Scientist: The surface this antibody Fv covers is a pair of helical stretches and a charged loop near the C-terminus of the bacterial phosphocarrier protein HPr.

The target sequence is: MSNVAPSAQAVLNICNQRGLHARASAKFVKLASEFESEIQVTRDGVTVDARSIMGLLMLGAGIGCGVEVKAEGPDAAEAVAALTDLVARRFDEDQ

The starting binder is: VH: QVQLVQSGAEVKKPGASVKVSCKASGYTFKFHSIHWVRQAPGQGLEWMGYISPYDDETKYNEKFKGKATMTSDTSASTAYMELSSLRSDDTAVYYCARIETSGVFHFYWGQGTTVTVSS VL: DIVMTQSPSTLSASVGDRVTITCKASQSISNYLAWYQQKPGKAPKLLISDASKLQSGVPSRFSGSGSGTEFTLTISSLQPDDFATYFCQQAYSYPDTFGQGTKLEIK

Predicted starting complex, target first:
């Protein structure tokens, strides 16, 4: 029986025009906070906590950028899937 | 495996309403948006909008604002679309769809619900 | 709204033929384009995402190319199962919009 916590990861391609600006980052943090797993977001070698709105803003991820999301914990796969959906629907922005 | 199972065909008279259901299984319903797409007979596809069950956020194609109302019931893992004030040109197949997790713009489709509006 | 224009509207071809369907967008959509196959009475089936990414379980005779405003779907050697209607879809800006469709018929 494995003692390793479940993990999941994906590269999410930012597809809303304004990217991870303040409103989009706030939605990301709110959703990430629903999960027990530890969630990290990486862009260009910089890793931040998915629950840090200032951290997400400082990644500077614009349209067309990939961000790597890694989750570790009991709901890791679910967390990555949920965040993928949020990014895919452009953070509910018109563009 | 992901399944989206829609309610059965409906025949309605002009002026009536219809509520189409889309029951999800094989994933955590709350965290994935449900999109609605229609296809009139012999026509192409039209994206109608989506609902996110997590926060009830909706986005409507402007063409369908006032016509369609999208809701969800997380306890039943079911999304709904109600069409009001039906007219004959609302006759179409209505699909619910979910974005496949391996891609940004991919839809996993329900089987479709035929709504026929006739006098 | 972004208008997606497919050509041709109908294409007649024989088994073994190489066929190409094009889709033009009214403005740049980068690579946010998908291709679907639809058979009568069935829901659309996703073939290609992100203009060129072949979906799992889709035969390798299908391929997609293009970016910006012009995109193509190619079937390298047409099979009997490929006779269907094909749609492109943009997901760059809401509302998402589809091409009018290309009906691929047996010659």
């Amino acid at each position: 029986m494995s003692n390793v916590a479940p993990s999941a990861q994906a590269v999410l391609n930012i597809c809303n025009q304004r990217g991870l600006h303040a409103r989009a980052s706030a939605k990301f943090v709110k959703l990430a906070s629903e999960f027990e797993s530890e969630i990290q977001v990486t862009r260009d070698g910089v890793t931040v906590d998915a629950r840090s709105i200032m951290g997400l803003l400082m990644l500077g991820a614009g349209i067309g950028c990939g961000v790597e999301v890694k989750a570790e914990g009991p709901d890791a796969a679910e967390a990555v899937a949920a965040l993928t959906d949020l990014v895919a629907r452009r953070f509910d922005e018109d563009q | 495996q992901v399944q989206l199972v829609q309610s059965g065909a409906e025949v309605k008279k002009p002026g009536a309403s219809v509520k189409v259901s889309c029951k999800a299984s094989g994933y955590t319903f709350k965290f994935h948006s449900i999109h609605w797409v229609r296809q009139a007979p012999g026509q192409g596809l039209e994206w109608m909008g989506y609902i996110s069950p997590y926060d009830d956020e909706t986005k409507y194609n402007e063409k369908f604002k006032g016509k369609a109302t999208m809701t969800s019931d997380t306890s039943a893992s079911t999304a709904y679309m109600e069409l009001s004030s039906l007219r004959s040109d609302d006759t179409a197949v209505y699909y619910c769809a979910r974005i496949e997790t391996s891609g940004v713009f991919h839809f996993y489709w329900g089987q479709g619900t035929t709504v026929t509006v006739s006098s | 709204d972004i208008v997606m224009t497919q050509s041709p509207s109908t294409l007649s071809a024989s088994v073994g033929d190489r066929v190409t369907i094009t889709c033009k967008a009214s403005q740049s959509i980068s690579n946010y384009l998908a291709w679907y196959q639809q058979k009568p009475g069935k829901a659309p089936k996703l073939l290609i995402s992100d203009a060129s990414k072949l979906q799992s379980g889709v035969p390798s005779r299908f391929s997609g190319s293009g970016s910006g405003t012009e995109f193509t779907l190619t079937i390298s050697s047409l099979q009997p199962d490929d006779f269907a209607t094909y749609f492109c879809q943009q997901a760059y800006s809401y509302p998402d919009t589809f091409g009018q469709g290309t009906k691929l018929e047996i010659k």

Colleague: None of these binders has been made or tested, so every structure and binding effect is a prediction. Numbering is sequential along each chain. Binder residues are marked heavy or light, and unmarked ones belong to HPr. Each variant is built on the best design so far, the template.

Scientist: Heavy F31 in CDR-H1 rests against L31, E34, F35 and A82, and light D96 in CDR-L3 forms a salt bridge with R90. Assess whether heavy F31Y with light D96L damages binding.

Colleague: It doesn't; predicted binding is stable, and the template stays. The tyrosine keeps the packing and adds a hydrogen bond to E34, while the leucine only grazes R90. A gain may offset a loss, or neither may matter much.

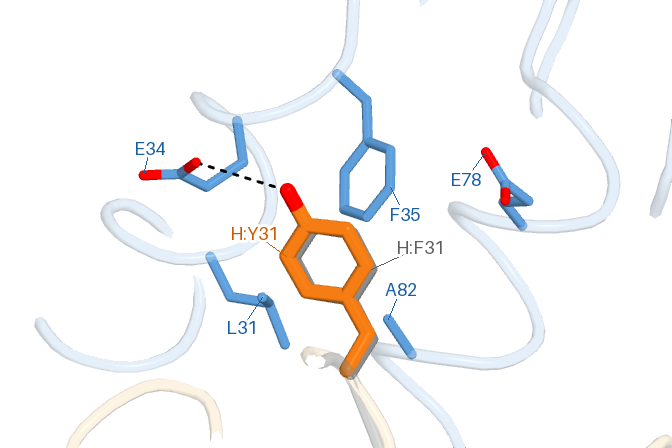
Heavy F31Y beside L31, E34, F35 and A82, with the old side chain gray, the new one orange and target residues blue. These views use one predicted model apiece and draw its polar contacts as dashes; the text counts only contacts that most of the models share.

Scientist: Heavy S52 in CDR-H2 hydrogen-bonds to R89, and light Y32 in CDR-L1 leans on C15. What's the effect of heavy S52E with light Y32H?

Colleague: Neutral, as modelled, so neither is kept. The glutamate forms a salt bridge with R89, and the histidine still meets C15. The charge pair may gain little over the hydrogen bond it replaces.

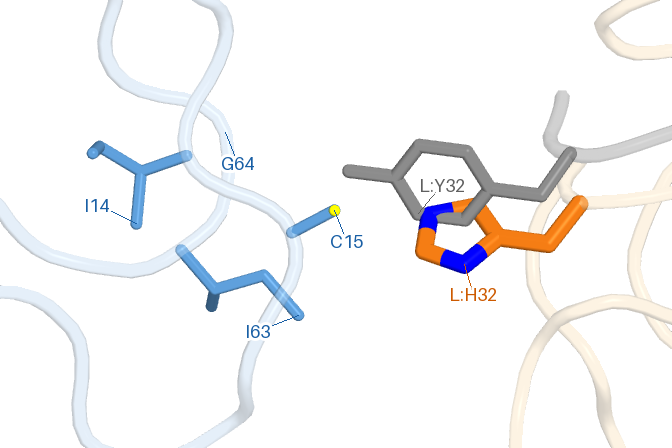
Light Y32H near I14, C15 and I63.

Scientist: Heavy S33 in CDR-H1 hydrogen-bonds to D85 through backbone and side chain, while light S93 in CDR-L3 brushes R90, D94 and Q95. Is heavy S33T with light S93R worse than the template?

Colleague: No, they're predicted to be comparable, and the template stands. Threonine keeps both bonds and adds one to R89, and the arginine lies against Q95. The extra contacts bring no evident benefit.

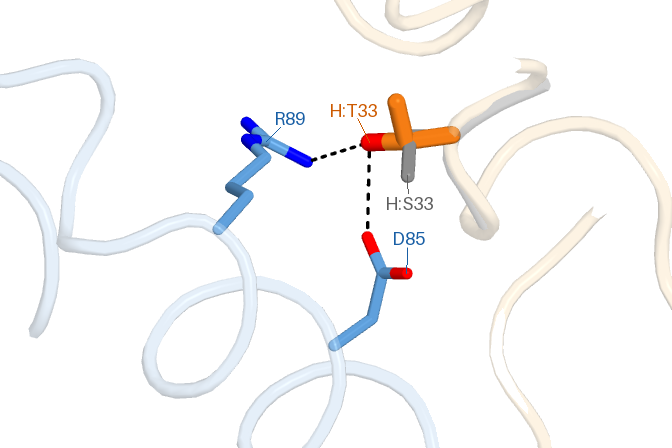
Heavy S33T with D85 and R89.

Scientist: Take heavy S33 on D85 and light Y32 on C15 again. Describe how heavy S33D with light Y32R binds.

Colleague: It is expected to bind far more weakly than the template. No reliable pose emerges, so the new contacts are unknown. Repulsion between the aspartate and D85 is plausible, though the arginine may contribute.

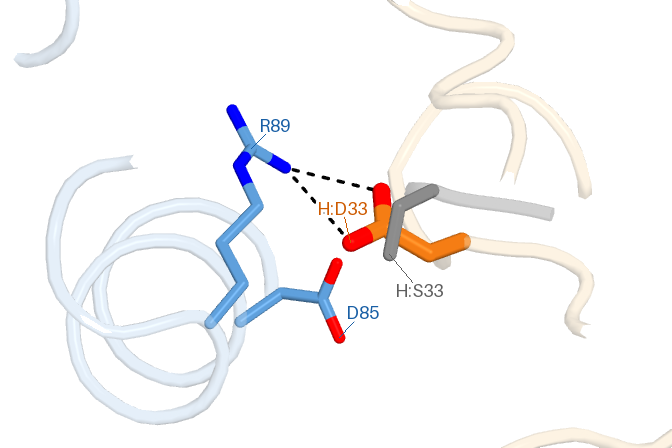
Heavy S33D with D85 and R89.

Scientist: Heavy E100 in CDR-H3 has no lasting contact, and light Y92 in CDR-L3 hydrogen-bonds to Q17 and, through its backbone, R90. Would heavy E100Y with light Y92H be worth keeping?

Colleague: Yes, predicted binding improves, and both enter the template. The histidine keeps only the Q17 bond, and the new tyrosine finds no steady partner. Elsewhere, heavy D55 gains a salt bridge with R89. The mutated residues' contacts don't explain the gain, though shedding a negative charge may suit this acid-rich surface.

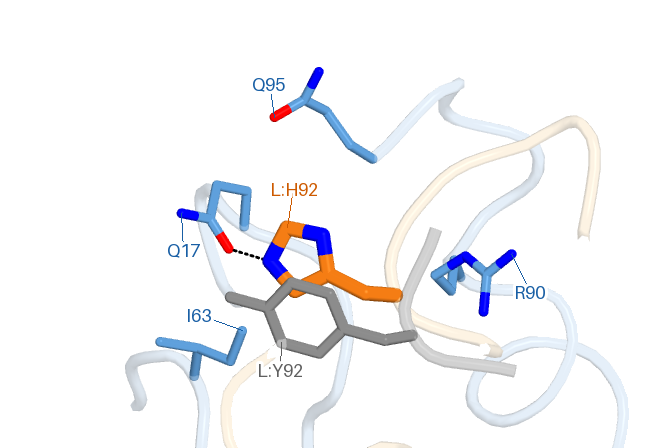
Light Y92H near Q17, I63 and R90.

Scientist: Heavy Y50 in CDR-H2 lies against R89 and hydrogen-bonds to D92, while heavy V104 in CDR-H3 skims A88. Assess whether heavy Y50T with heavy V104L damages binding.

Colleague: It does; modelled binding suffers. The leucine reaches L12, but the threonine loses hold of the target, and heavy D55 loses its bridge to R89. Threonine is probably too short to do the tyrosine's work.

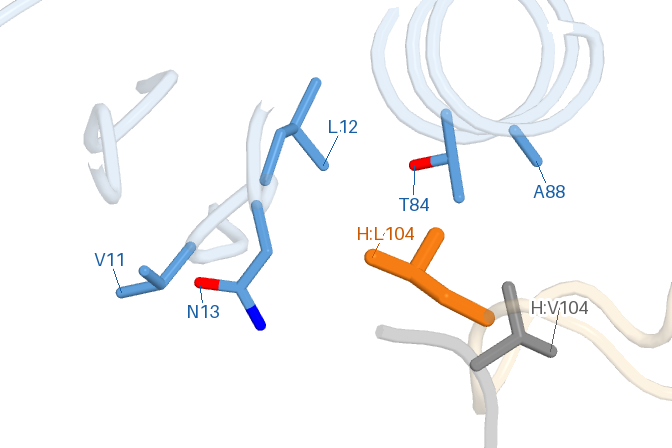
Heavy V104L near L12, T84 and A88.

Scientist: Heavy T101 in CDR-H3 touches A88. Light Y94 in CDR-L3 lies along R89, R90, E93 and D94, bonding to the backbones of R89 and D94. What's the effect of heavy T101I with light Y94D?

Colleague: Negative, by prediction. The isoleucine only brushes T84 and A88, and the aspartate trades the ring's broad contact for a salt bridge with R90. That looks like a poor exchange, although either mutation could carry the cost.

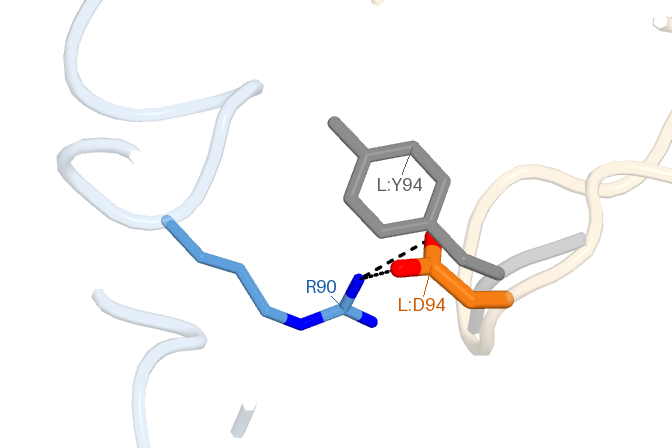
Light Y94D beside R90, with the old binder laid onto the new pose.

Scientist: Heavy F31 now sits among F35, E78, A81 and A82, and light H92 bonds to Q17. Is heavy F31M with light H92N worse than the template?

Colleague: Yes, it's predicted to be worse. Methionine keeps F35 and E78 but leaves the alanines, and asparagine gives up Q17. A flexible chain may fill this patch less well than a ring, and the lost bond may also count.

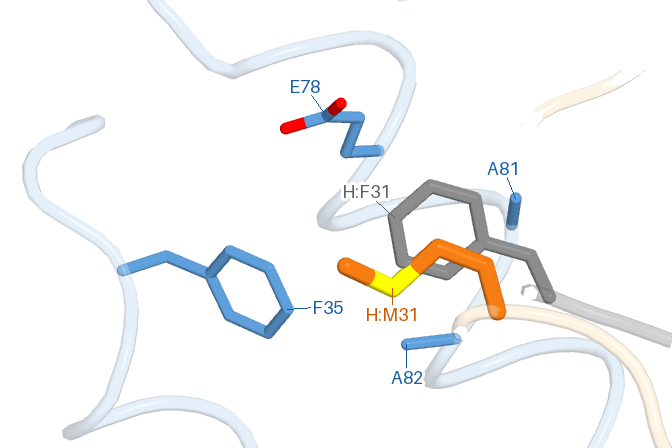
Heavy F31M among F35, E78, A81 and A82.

Scientist: Heavy H106 in CDR-H3 has no stable contact, and light Y94 still lies along the stretch from R89 to D94. Describe how heavy H106L with light Y94W binds.

Colleague: It is computed to bind more tightly, and it becomes the template. Tryptophan covers R89, R90 and D94 and hydrogen-bonds to the E93 backbone, while heavy T28 regains a bond to E78. The larger ring plausibly suits the loop, but the leucine, still without a target contact, could help indirectly.

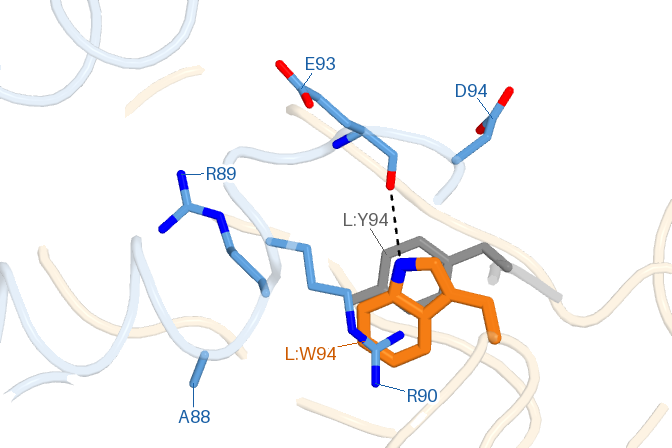
Light Y94W against R89, R90, E93 and D94.

Scientist: Heavy H32 in CDR-H1 rests on A81, and light W94 has those loop contacts. Would heavy H32R with light W94D be worth keeping?

Colleague: No, predicted binding declines. The arginine still meets A81. The aspartate pairs with R90 and makes a backbone bond to D94, but sits near that residue's negative charge. Both variants with aspartate here fall behind, which suggests a preference for a ring.

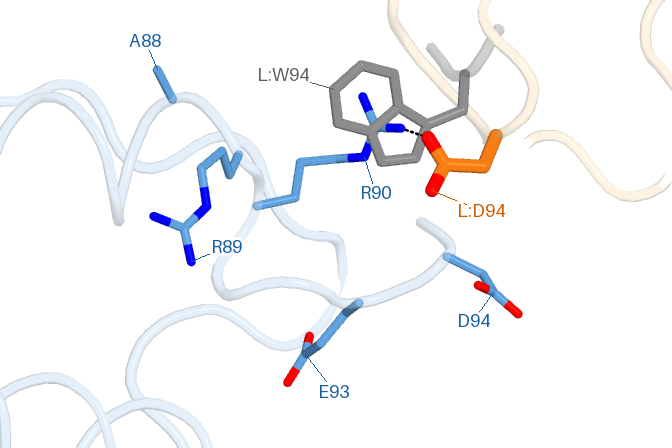
Light W94D against R89, R90, E93 and D94.

Scientist: Heavy Y50 lies on R89 and bonds to its backbone and to D92. Heavy D55, also in CDR-H2, pairs with R89 but sits near the like-charged D92. Assess whether heavy Y50R with heavy D55I damages binding.

Colleague: It does; modelled binding suffers badly. The arginine keeps the R89 contacts and forms a salt bridge with D92, which the isoleucine also touches. The lost bridge to R89 may matter, but these contacts don't explain so large a drop.

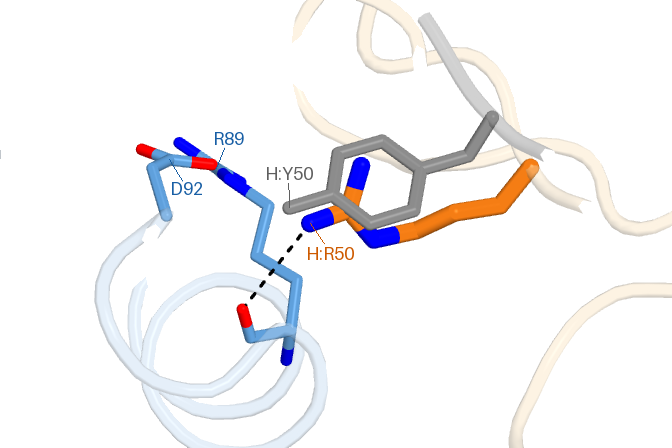
Heavy Y50R with R89 and D92.

Scientist: Heavy K59 in CDR-H2 forms a salt bridge with D94, and light S93 just reaches R90. What's the effect of heavy K59R with light S93R?

Colleague: Neutral in the prediction, so the template is unchanged. Heavy R59 keeps the bridge and bonds to the backbones of D92 and E93, while light R93 makes only glancing contacts. Either positive side chain seems adequate opposite D94.

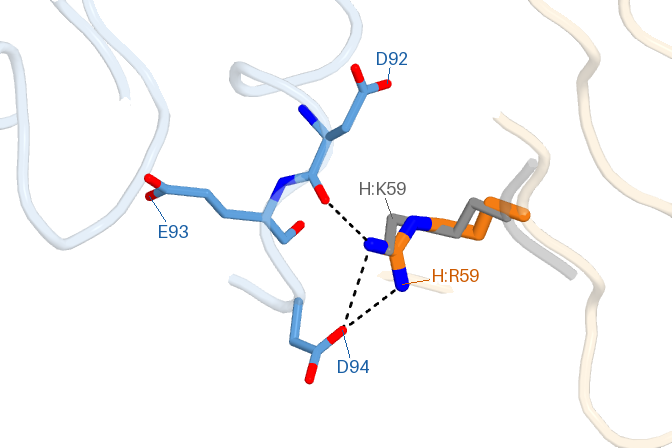
Heavy K59R beside D92, E93 and D94.

Scientist: Heavy K30 in CDR-H1 forms a salt bridge with E34. Heavy Y54 in CDR-H2 presses on L31 and E34 and hydrogen-bonds to the latter. Is heavy K30L with heavy Y54L worse than the template?

Colleague: Yes, far worse, as computed. Heavy L30 has no steady contact, and heavy L54 hardly reaches L31 and A82. Losing both holds on E34 probably loosens the grip on this helix.

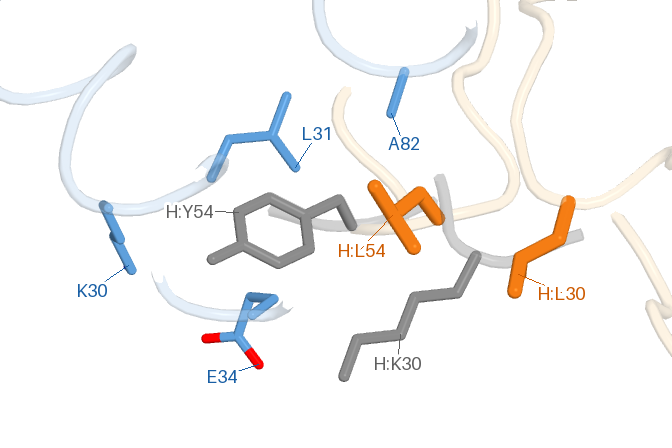
Heavy Y54L and heavy K30L near the target's K30, L31, E34 and A82.

Scientist: Heavy Y54 has those same contacts, and heavy I99 in CDR-H3 rests on T84. Describe how heavy Y54L with heavy I99E binds.

Colleague: It is expected to bind far more weakly, with no trustworthy pose to inspect. The missing ring is again a suspect, but so is a new acid near T84 and its neighbor D85.

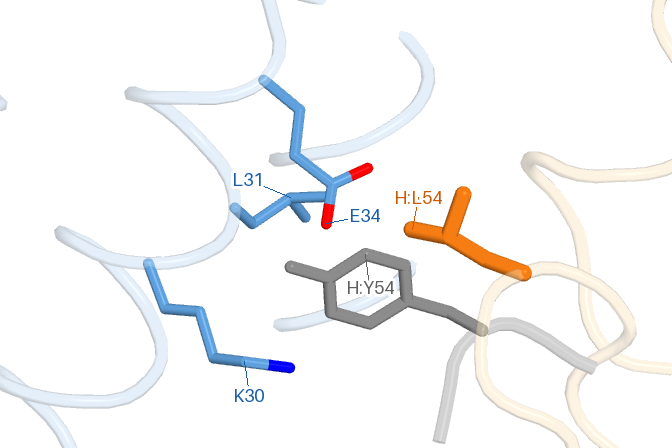
Heavy Y54L with the target's K30, L31 and E34.

Scientist: Heavy F31 contacts L31, E34, F35 and A82, and heavy Y50 holds R89 and D92. Would heavy F31Y with heavy Y50G be worth keeping?

Colleague: No, predicted binding declines sharply. Heavy Y31 keeps most of the packing, while the glycine has no side chain to offer. Since heavy F31Y is tolerated in an earlier pairing, the glycine is the likelier cause.

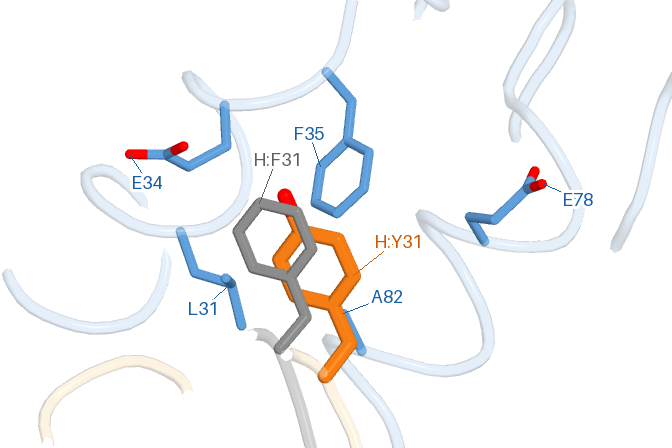
Heavy F31Y near L31, E34, F35 and A82.

Scientist: Heavy Y54 lies on L31 and E34, hydrogen-bonding to E34, and heavy V104 now rests on A88. Assess whether heavy Y54F with heavy V104A damages binding.

Colleague: It doesn't; modelled binding improves, and both join the template. Phenylalanine spreads over the target's K30, L31 and E34, and alanine still meets A88. The ring's hydrogen bond goes, as does the bridge from heavy D55 to R89. The ring seems to matter more than its hydroxyl, though the alanine may share the credit.

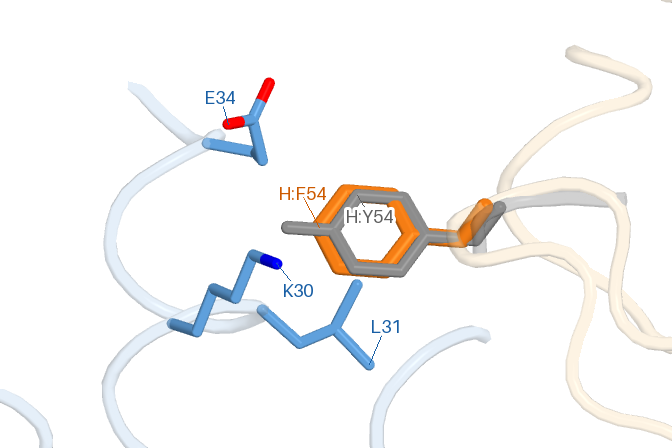
Heavy Y54F with the target's K30, L31 and E34.

Scientist: Heavy Y50 lies against R89 and D92 and bonds to D92, while heavy I99 touches T84 and D85. What's the effect of heavy Y50K with heavy I99V?

Colleague: Strongly negative, by prediction, and the pose is too uncertain to read. The valine is a modest trim, and every variant replacing heavy Y50 loses ground, so I suspect the missing tyrosine.

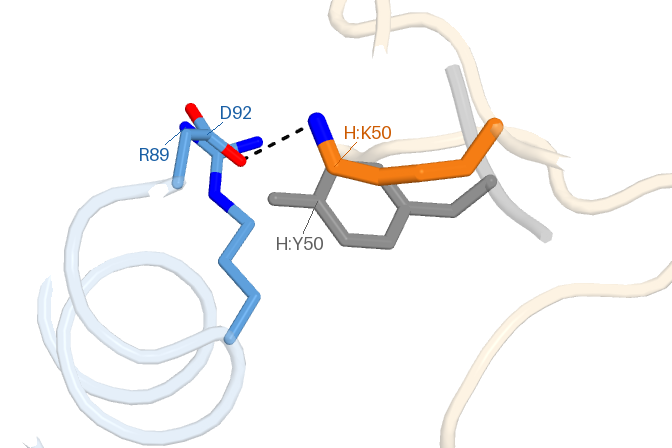
Heavy Y50K with R89 and D92.

Scientist: Heavy S33 hydrogen-bonds to D85, and heavy S52 to R89. Is heavy S33Y with heavy S52Y worse than the template?

Colleague: Yes, it's predicted to be worse. Heavy Y33 keeps the backbone bond to D85 and reaches L86, R89 and D92, but heavy Y52 makes only faint contact, and both serines' side-chain bonds are gone. Two large rings may crowd this part of the interface.

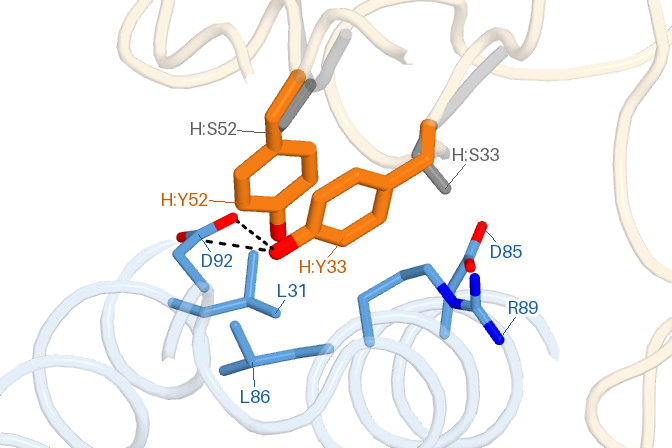
Heavy S33Y and heavy S52Y near D85, L86, R89 and D92.

Scientist: Which design comes out best overall?

Colleague: The template carrying heavy Y54F, E100Y, V104A and H106L, with light Y92H and Y94W. It is predicted to bind far better than the start, and its interface is modelled with confidence.

Its sequence is: VH: QVQLVQSGAEVKKPGASVKVSCKASGYTFKFHSIHWVRQAPGQGLEWMGYISPFDDETKYNEKFKGKATMTSDTSASTAYMELSSLRSDDTAVYYCARIYTSGAFLFYWGQGTTVTVSS VL: DIVMTQSPSTLSASVGDRVTITCKASQSISNYLAWYQQKPGKAPKLLISDASKLQSGVPSRFSGSGSGTEFTLTISSLQPDDFATYFCQQAHSWPDTFGQGTKLEIK

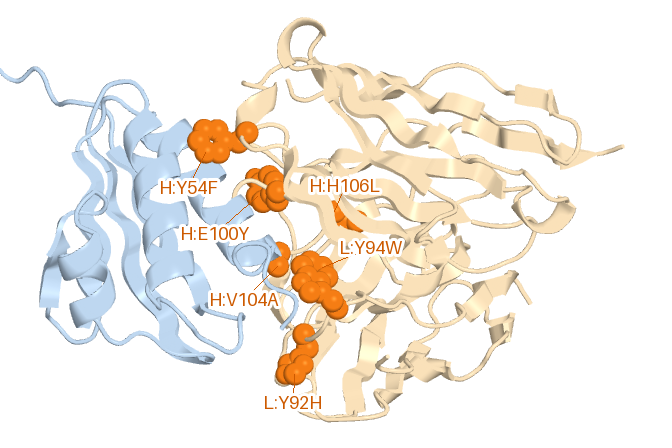
The whole final complex, with the target pale blue, the binder pale orange and side chains that differ from the start as orange spheres.

Scientist: What does this target want from a binder?

Colleague: The mutations come in pairs, so single-position preferences are inferences. The predictions favor aromatic rings at the main contacts: tyrosine at heavy 50 against R89 and D92, tryptophan at light 94 along the C-terminal loop, phenylalanine at heavy 54 on the helix bearing L31, and phenylalanine or tyrosine at heavy 31 between the helices.

Around those, they favor serine or threonine at heavy 33 for D85, lysine or arginine at heavy 59 for D94, and probably lysine at heavy 30 for E34. They disfavor acids at heavy 33, heavy 99 and light 94, bulky rings at heavy 33 and 52 together, and trading the main rings for short or flexible side chains, even when a salt bridge comes in return.